# Mutating an antibody Fv against an Iodobacter WGR domain-containing protein

Target, a WGR domain-containing protein from Iodobacter: MAKKLSEEHQQLLDQLQSARCIEWHSIDPSRNRFRFYIIECLPADLFGMLELTIRNGRIGHVSANKPRCLVVVESVQEQVTAMRKECARRLKHGYMPVIVHQ

Starting Fv, with heavy (HC) and light (LC) chains each numbered sequentially: VH: EVQLVESGGGLIQPGGSLRLSCSASEFTISDNFMTWVRQAPGKGLEWVSIILPYGDTQYADSVKGRFSISRDDSRNTLYLQMNSLRAEDTAVYYCARINLSKSSPFYHYTIDIWGQGTMVTVSS VL: QSALTQPPSASGSPGQSVTISCTGTRSDVGLYSYISWYQQHPGKAPKLIISEDSKRPSGVPARFSGSKSGNRASLTVSGLQTEDEADYYCSSLETRTLIHVFGTGTKVTVL

Predicted structure:
């Protein structure tokens, strides 16, 4: 978690700051690595709590990779901060974004 | 020249089987995402199947259970085994390559190379 | 599998512009992947003319341009020429599964 991000990665995180859903891919054929990672900001629930969910798995597999909760927070700003932190982690683990929704 | 050439099409009766072949030149099939796309006469393009570099596969619902995509790495050849053929399977079948490009910071998938197609006619 | 919706036809005189729409749900156009466009002349294989919503591959004339906003993509052919008479298909990819979706196709006629 303590690794510094490159200037290019910092610029990408700034571009993604308003994203509500991002799909990431990590592709390395030499290691049979074909992975996806979806991060989504859910709208507030009945109690005003805001969830950040993830869904991940192997590209090309339709079997159920159920969404799971990464964190629950009390404000939009906290949700955005959590989203940025998880995006930074994906970059450090060799993921690149494929599609972004705002 | 990077090229894909399909063969094995023909006339077959309903319920029959055919195996289509696709030979690649100047690139290695097993290193790439490869796909089959078909087009019924006078109709649009319909995706059929994909095979990933390590052999994972996906199929369109309309062919699932009847068609099987595979490859022979020693012959650098892609196959589509078509079983239990129906009249609605009548089409030109194209072999194609999916290119994965890295335009930092994003990955992009697109079909960049198409074969010229082979005709399959399913008729009594 | 769902289809992306295109108008069945479009036409223009030489030198004019033609724009073709490609409309899907958010899951078809916006969430899953960038849009590609293919040109197909009668009896020929499709040819990629736009990738990544708006990028032209090497050798594709600058009169072809693409854009996307939300669940709608557009291909514009400006300075229409007789060789532009063809069928045009948009395409999207569900990125998790690599399942492809093609548009319904548009026949462009040069008057």
């Amino acid at each position: 978690m303590a690794k510094k991000l490159s200037e290019e990665h910092q610029q990408l995180l700034d571009q993604l700051q308003s994203a509500r859903c991002i799909e990431w891919h990590s592709i390395d054929p030499s290691r049979n690595r074909f992975r996806f990672y979806i991060i989504e900001c859910l709208p507030a629930d009945l109690f005003g709590m805001l969830e950040l969910t993830i869904r991940n798995g192997r590209i090309g597999h339709v079997s159920a990779n159920k969404p799971r909760c990464l964190v629950v927070v009390e404000s939009v700003q906290e949700q955005v901060t959590a989203m940025r932190k998880e995006c930074a982690r994906r970059l450090k683990h060799g993921y690149m974004p494929v599609i972004v929704h705002q | 020249e990077v090229q894909l050439v399909e063969s094995g099409g023909g006339l077959i009766q309903p319920g029959g089987s055919l195996r289509l072949s696709c030979s690649a030149s100047e690139f290695t099939i097993s290193d790439n995402f490869m796909t089959w796309v078909r087009q019924a006469p006078g109709k649009g393009l319909e995706w059929v199947s994909i095979i990933l570099p390590y052999g994972d596969t996906q199929y369109a619902d309309s062919v699932k259970g009847r068609f099987s995509i595979s490859r022979d790495d020693s012959r650098n050849t892609l196959y589509l085994q078509m079983n239990s053929l129906r009249a609605e399977d009548t089409a030109v079948y194209y072999c194609a390559r999916i290119n994965l490009s890295k335009s930092s910071p994003f990955y992009h998938y697109t079909i960049d190379i198409w074969g010229q197609g082979t005709m399959v006619t399913v008729s009594s | 599998q769902s289809a992306l919706t295109q108008p069945p036809s479009a036409s223009g005189s030489p030198g004019q512009s033609v724009t073709i729409s490609c409309t899907g749900t958010r899951s078809d156009v916006g969430l899953y992947s960038y849009i590609s466009w293919y040109q197909q002349h009668p009896g020929k294989a499709p040819k990629l003319i736009i990738s990544e919503d708006s990028k032209r591959p090497s050798g594709v004339p600058a009169r072809f341009s693409g854009s996307k906003s939300g669940n709608r993509a557009s291909l514009t052919v400006s300075g229409l020429q007789t060789e532009d008479e063809a069928d045009y298909y948009c395409s999207s990819l569900e990125t998790r599964t690599l399942i492809h979706v093609f548009g319904t196709g548009t026949k462009v006629t040069v008057l």

All structures and binding effects described here were computed, not measured.

## 1. HC Tyr109 to Phe, LC Arg96 to Met

HC Tyr109 in CDR-H3 hydrogen-bonded to target His25. LC Arg96 in CDR-L3 lay against target Phe36 and Ile38, near the like-charged Arg55, with backbone bonds to Glu23 and Gly60. The predicted binding outlook was strongly negative. No reliable complex emerged, so the cost of removing the hydroxyl could not be separated from that of replacing arginine. The starting Fv remained the working design.

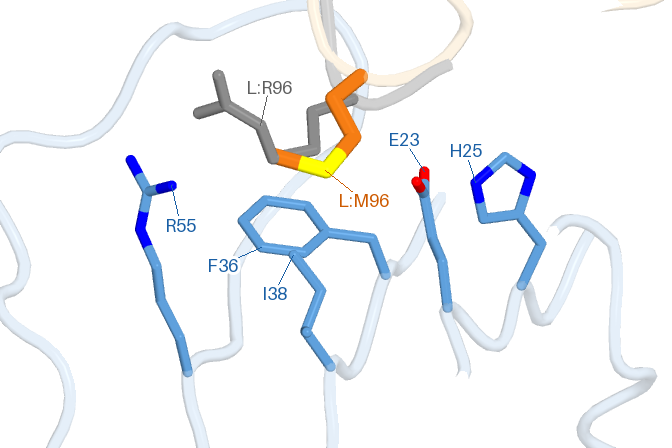
LC Arg96 (gray) to Met (orange), with target Glu23, Phe36, Ile38 and Arg55 in blue. Each close-up shows one of several predicted models, with close polar atoms joined by dashes; the text goes by what most predictions agree on, which may be fewer bonds.

## 2. HC Tyr107 to Phe, LC Ser33 to Arg

HC Tyr107 in CDR-H3 touched target His25, Ile27, Met96 and Val98 and shared a backbone bond with Pro97. LC Ser33 in CDR-L1 grazed target Ile99. In silico, the pair lowered affinity and was dropped. HC Phe107 lost target Val98, LC Arg33 added nothing, and LC Arg96 left target Ile38, suggesting looser packing.

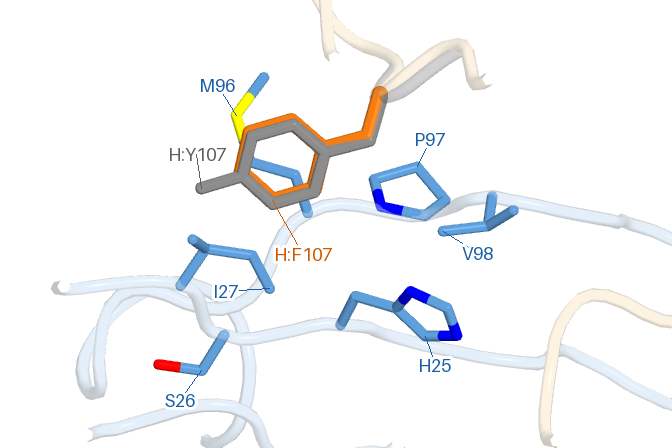
HC Tyr107 to Phe, with target His25, Ile27, Met96 and Val98.

## 3. HC Tyr54 to Trp, HC Asp56 to Ile

In CDR-H2, HC Tyr54 touched target Pro29 and Asn32, hydrogen-bonding to the proline's backbone. HC Asp56 formed a salt bridge with target Arg58 and a hydrogen bond with His61. Overall, the prediction was a large setback, and the mutant was discarded. It could not be placed reliably, perhaps because isoleucine cannot replace those polar bonds or tryptophan was too bulky.

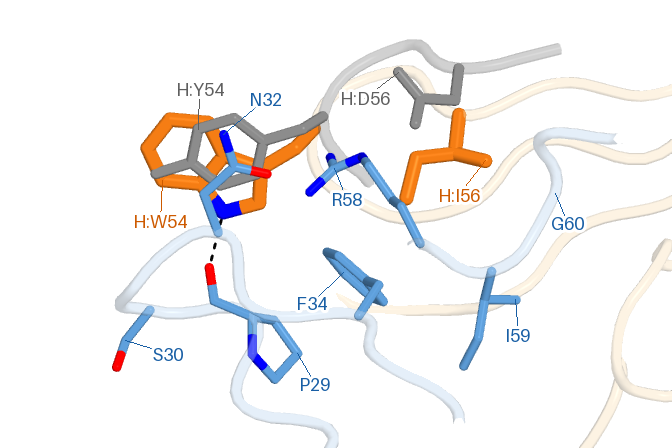
HC Tyr54 to Trp and HC Asp56 to Ile, with target Pro29, Asn32 and Arg58.

## 4. LC Thr95 to Val, LC Leu98 to Phe

In CDR-L3, LC Thr95 hydrogen-bonded to target Glu23 and touched Val98, while LC Leu98 met target Ile59. The computed outlook was negative, and neither mutation was kept. LC Val95 packed more widely, LC Phe98 retained target Ile59, and LC Arg96 gained a salt bridge to target Glu23. Losing the hydroxyl bond to that glutamate may have outweighed the gains.

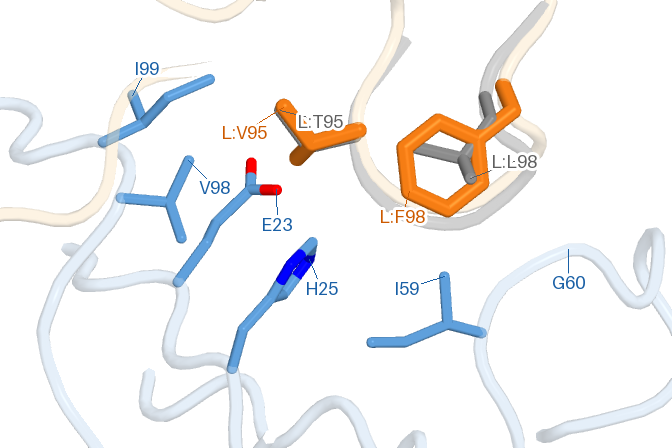
LC Thr95 to Val and LC Leu98 to Phe, with target Glu23, His25 and Ile59.

## 5. HC Tyr54 to Phe, HC Tyr109 to His, LC Tyr34 to Trp

HC Tyr54 and HC Tyr109 hydrogen-bonded to target Pro29 and His25, respectively, and LC Tyr34 in CDR-L1 brushed target Val98. Modelling indicated much lower affinity, so the working design stood. Two bonding hydroxyls had been removed, but without a dependable structure the cause remained open.

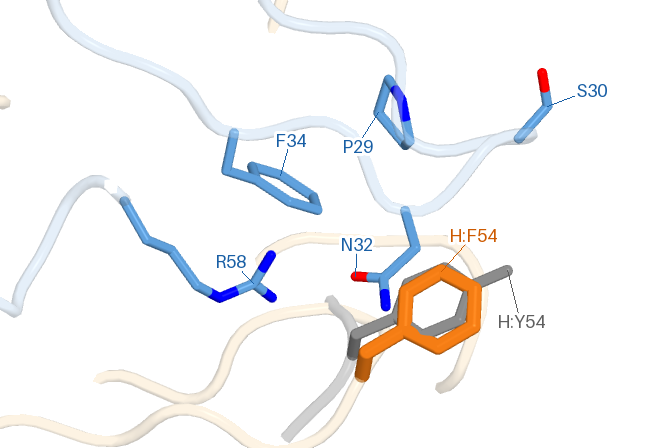
HC Tyr54 to Phe, with target Pro29, Asn32 and Phe34.

## 6. LC Leu93 to Tyr, LC Thr95 to Ser

LC Leu93 in CDR-L3 had no stable contact, whereas LC Thr95 engaged target Glu23 and Val98. The net prediction was an improvement, and this mutant became the working design. LC Tyr93 reached target Val98, which HC Tyr107 released. LC Ser95 kept the bond to target Glu23 and added one from its backbone to His25. The pair plausibly extended packing while preserving a useful hydroxyl.

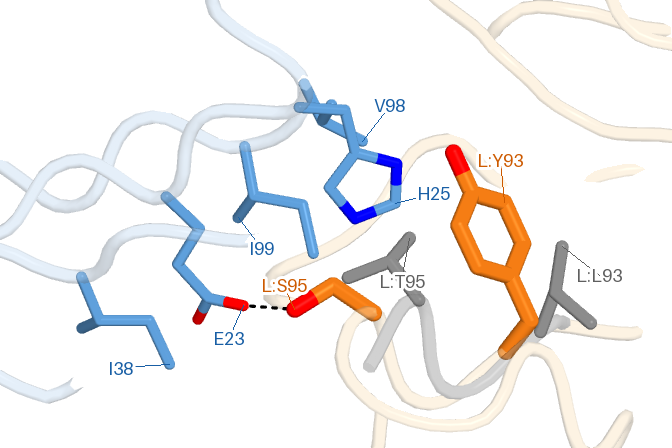
LC Leu93 to Tyr and LC Thr95 to Ser, with target Glu23, His25 and Val98.

## 7. HC Tyr54 to Val, HC Tyr109 to Trp

HC Tyr54 now rested on target Phe34, and HC Tyr109 bonded to target His25 and touched Val98. The modelled outlook was sharply negative, and the pair was rejected. HC Val54 touched target Asn32 and Phe34, but HC Trp109 met only target Ile27, which HC Tyr107 lost. The larger ring may have disrupted CDR-H3 packing as well as forfeiting the hydrogen bond.

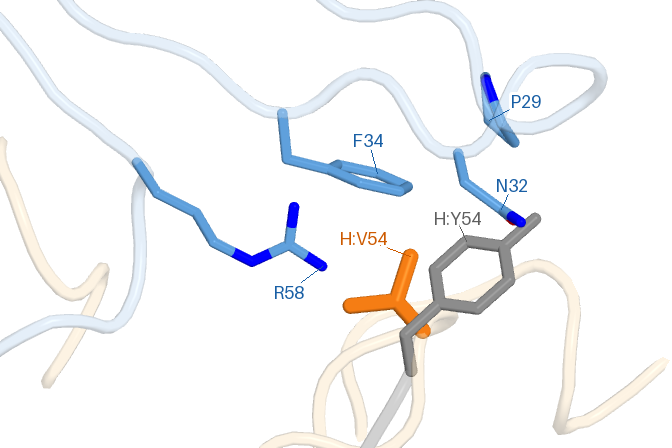
HC Tyr54 to Val, with target Asn32, Phe34 and Arg58.

## 8. HC Tyr109 to Val, LC Tyr32 to Leu

HC Tyr109 spanned target His25 and Val98, while LC Tyr32 in CDR-L1 skimmed target His101. In silico, affinity fell steeply, and both tyrosines stayed. No trustworthy binding mode was found. Valine lacks the ring and hydroxyl that had engaged target His25, a plausible cause.

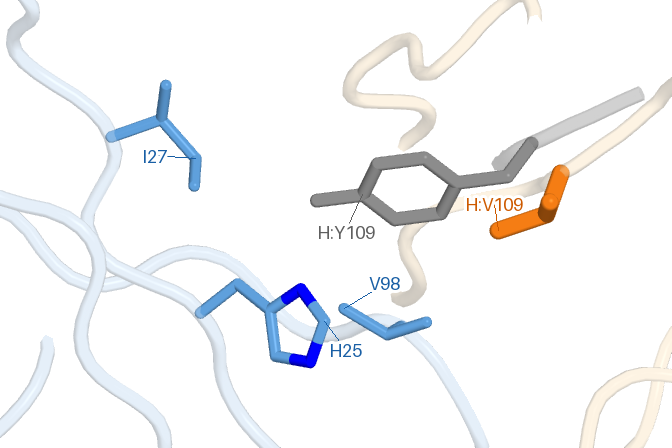
HC Tyr109 to Val, overlaid on the earlier pose, with target His25, Ile27 and Val98.

## 9. HC Tyr107 to Phe, LC Leu98 to Gly

HC Tyr107 contacted target Ile27, Met96 and Pro97, and LC Leu98 covered target Ile59. Together the mutations were a major predicted setback and were abandoned. HC Phe107 stayed engaged, but LC Gly98 lost contact, the Fv shifted, and hydrogen bonds to target Gly60 and His25 disappeared. The leucine may have helped brace the Fv's orientation.

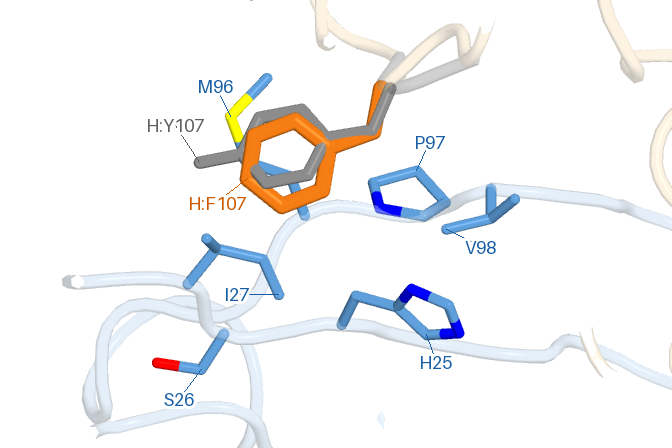
HC Tyr107 to Phe, with target His25, Ile27, Met96 and Pro97.

## 10. LC Leu31 to Gly, LC Tyr32 to Phe

In CDR-L1, LC Leu31 had no persistent contact at this stage, and LC Tyr32 just reached target His101. The predicted outlook was positive, and both mutations joined the working design. The new residues only grazed the target around Ile99, so the contacts did not explain the gain.

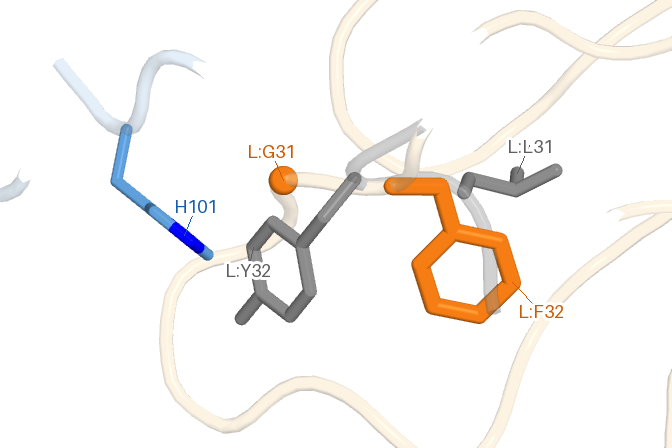
LC Leu31 to Gly and LC Tyr32 to Phe, with target His101 and the earlier Fv overlaid on the new pose.

## 11. HC Pro53 to Ile, HC Pro105 to Gly, LC Tyr34 to Phe

HC Pro53 in CDR-H2 touched target Phe34, HC Pro105 in CDR-H3 touched target Leu12, and LC Tyr34 had no regular partner. Computed affinity rose, and all three mutations were carried forward. HC Ile53 kept target Phe34, while the other two made only faint contacts. HC Lys102 gained target Met96 and HC Phe106 gained target Val98, possibly because a more flexible CDR-H3 settled closer, although no mutation was tested alone.

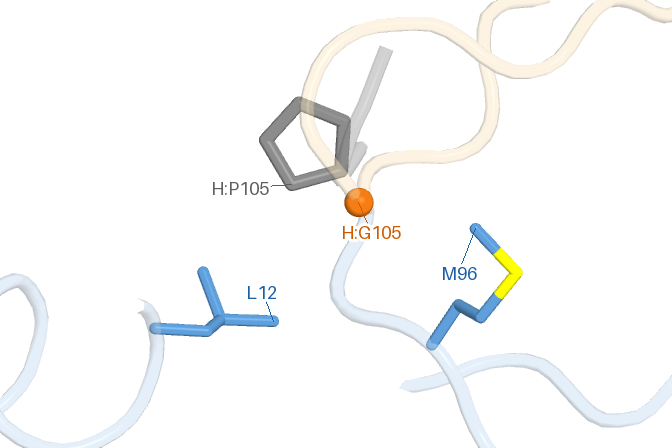
HC Pro105 to Gly, with target Leu12 and Met96.

## 12. HC Tyr54 to Val, LC Ser27 to Thr

HC Tyr54 now lay against target Phe34 and Arg58 and bonded to the Ile59 backbone. LC Ser27 in CDR-L1 made no lasting contact. On balance, the predicted change was neutral, and it was not adopted. HC Val54 touched target Asn32 and Phe34, and LC Thr27 stayed uninvolved. This tolerance pointed to HC Trp109 as the problem in mutant 7, though the backgrounds differed.

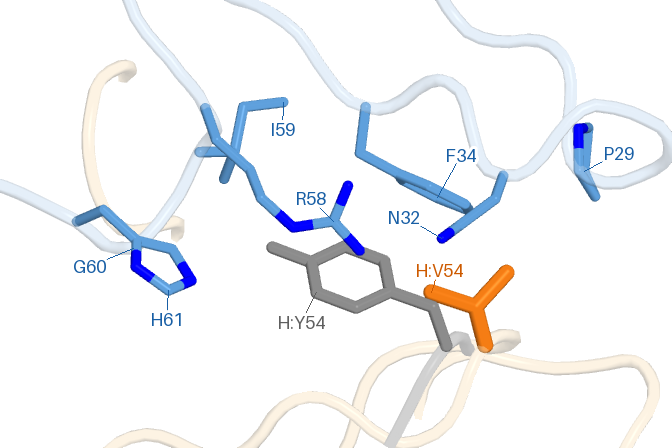
HC Tyr54 to Val, with target Asn32, Phe34, Arg58 and Ile59.

## 13. HC Leu100 to Ile, HC Phe106 to Leu

In CDR-H3, HC Leu100 touched target Ile27, and HC Phe106 nestled among target Leu12, Pro97, Val98 and Val100. The computed outlook was strongly negative, leaving the working design unchanged. HC Ile100 lost contact, and HC Leu106 kept only target Pro97. Both remained hydrophobic, so shape and reach probably mattered.

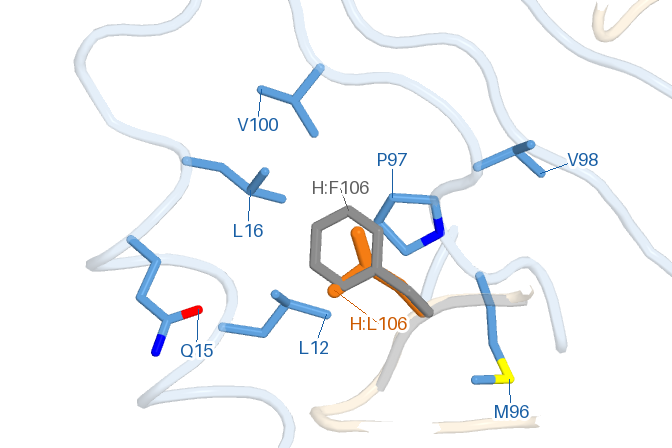
HC Phe106 to Leu, with target Leu12, Pro97, Val98 and Val100.

## 14. HC Gly105 to Ser, LC Ser33 to Glu, LC Tyr93 to Arg

HC Gly105 brushed target Leu12, Met96 and Pro97, LC Ser33 touched target Ile99, and LC Tyr93 covered target Val98. In silico, affinity declined, and the mutant was set aside. HC Ser105 hydrogen-bonded to target Glu8 and LC Arg93 formed a salt bridge with target Glu23. However, LC Glu33 disengaged, and target Val98 lost both LC position 93 and HC Tyr109. The polar gains apparently did not repay the lost packing.

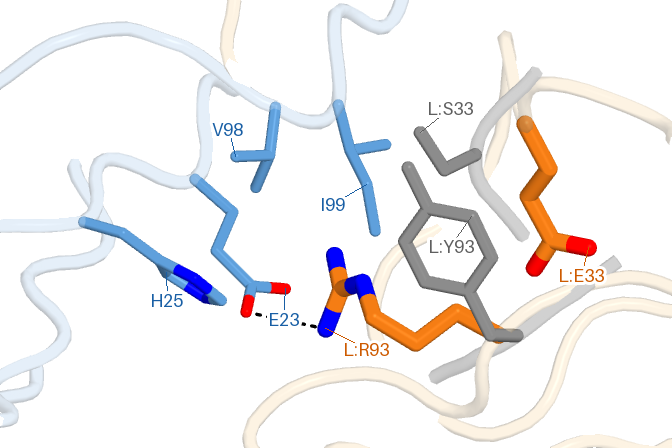
LC Tyr93 to Arg and LC Ser33 to Glu, with target Glu23, Val98 and Ile99.

## 15. HC Tyr107 to Trp, LC Asp28 to Tyr

HC Tyr107 touched target His25, Ile27 and Met96 and bonded to the Pro97 backbone. LC Asp28 in CDR-L1 had no stable partner. The prediction amounted to a large setback, and neither mutation was retained. HC Trp107 lay on target Ile27 and Pro29 without the backbone bond, LC Tyr28 stayed unengaged, and the Fv moved. The indole was probably too large for the original site.

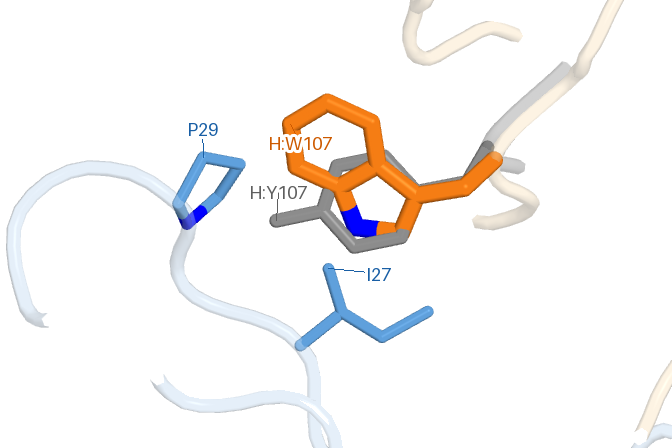
HC Tyr107 to Trp, with target Ile27 and Pro29 and the earlier Fv overlaid on the new pose.

## The final design and the target's preferences

Mutant 11 was the best design overall, with far better predicted binding than the start. It combined HC Ile53 and Gly105 with LC Gly31, Phe32, Phe34, Tyr93 and Ser95.

Final Fv: VH: EVQLVESGGGLIQPGGSLRLSCSASEFTISDNFMTWVRQAPGKGLEWVSIILIYGDTQYADSVKGRFSISRDDSRNTLYLQMNSLRAEDTAVYYCARINLSKSSGFYHYTIDIWGQGTMVTVSS VL: QSALTQPPSASGSPGQSVTISCTGTRSDVGGFSFISWYQQHPGKAPKLIISEDSKRPSGVPARFSGSKSGNRASLTVSGLQTEDEADYYCSSYESRTLIHVFGTGTKVTVL

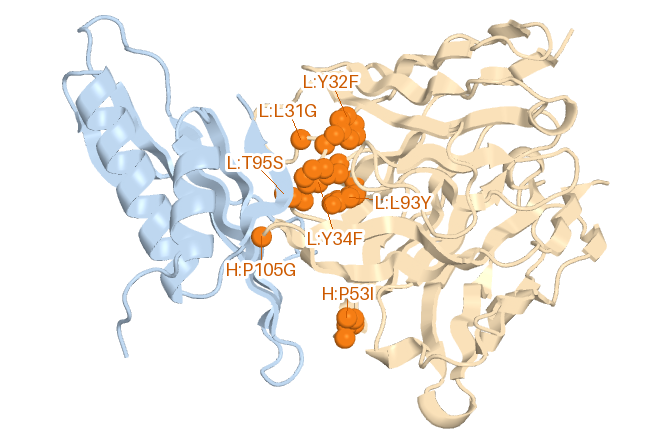
The final complex, with the target pale blue, the Fv pale orange and mutated side chains as orange spheres.

Because mutations came in groups, preferences at single positions remained inferences. The predictions favored an aromatic CDR-H3 over the target's strands: HC Phe106 on the patch around target Pro97, HC Tyr107 across target Ile27 and Met96, and HC Tyr109 bonded to target His25, supported by HC Leu100. In CDR-L3, they favored a small hydroxyl at LC 95 for target Glu23, a ring at LC 93 for target Val98, and leucine at LC 98 for target Ile59. LC Arg96 and the polar HC Asp56 appeared worth keeping, while HC 54 tolerated valine, and glycine suited the peripheral HC 105 and LC 31.

The predictions disfavored resizing the CDR-H3 aromatics, removing the hydroxyls at HC 107, HC 109 or LC 95, and trading packing on target Val98 and Ile99 for charged side chains.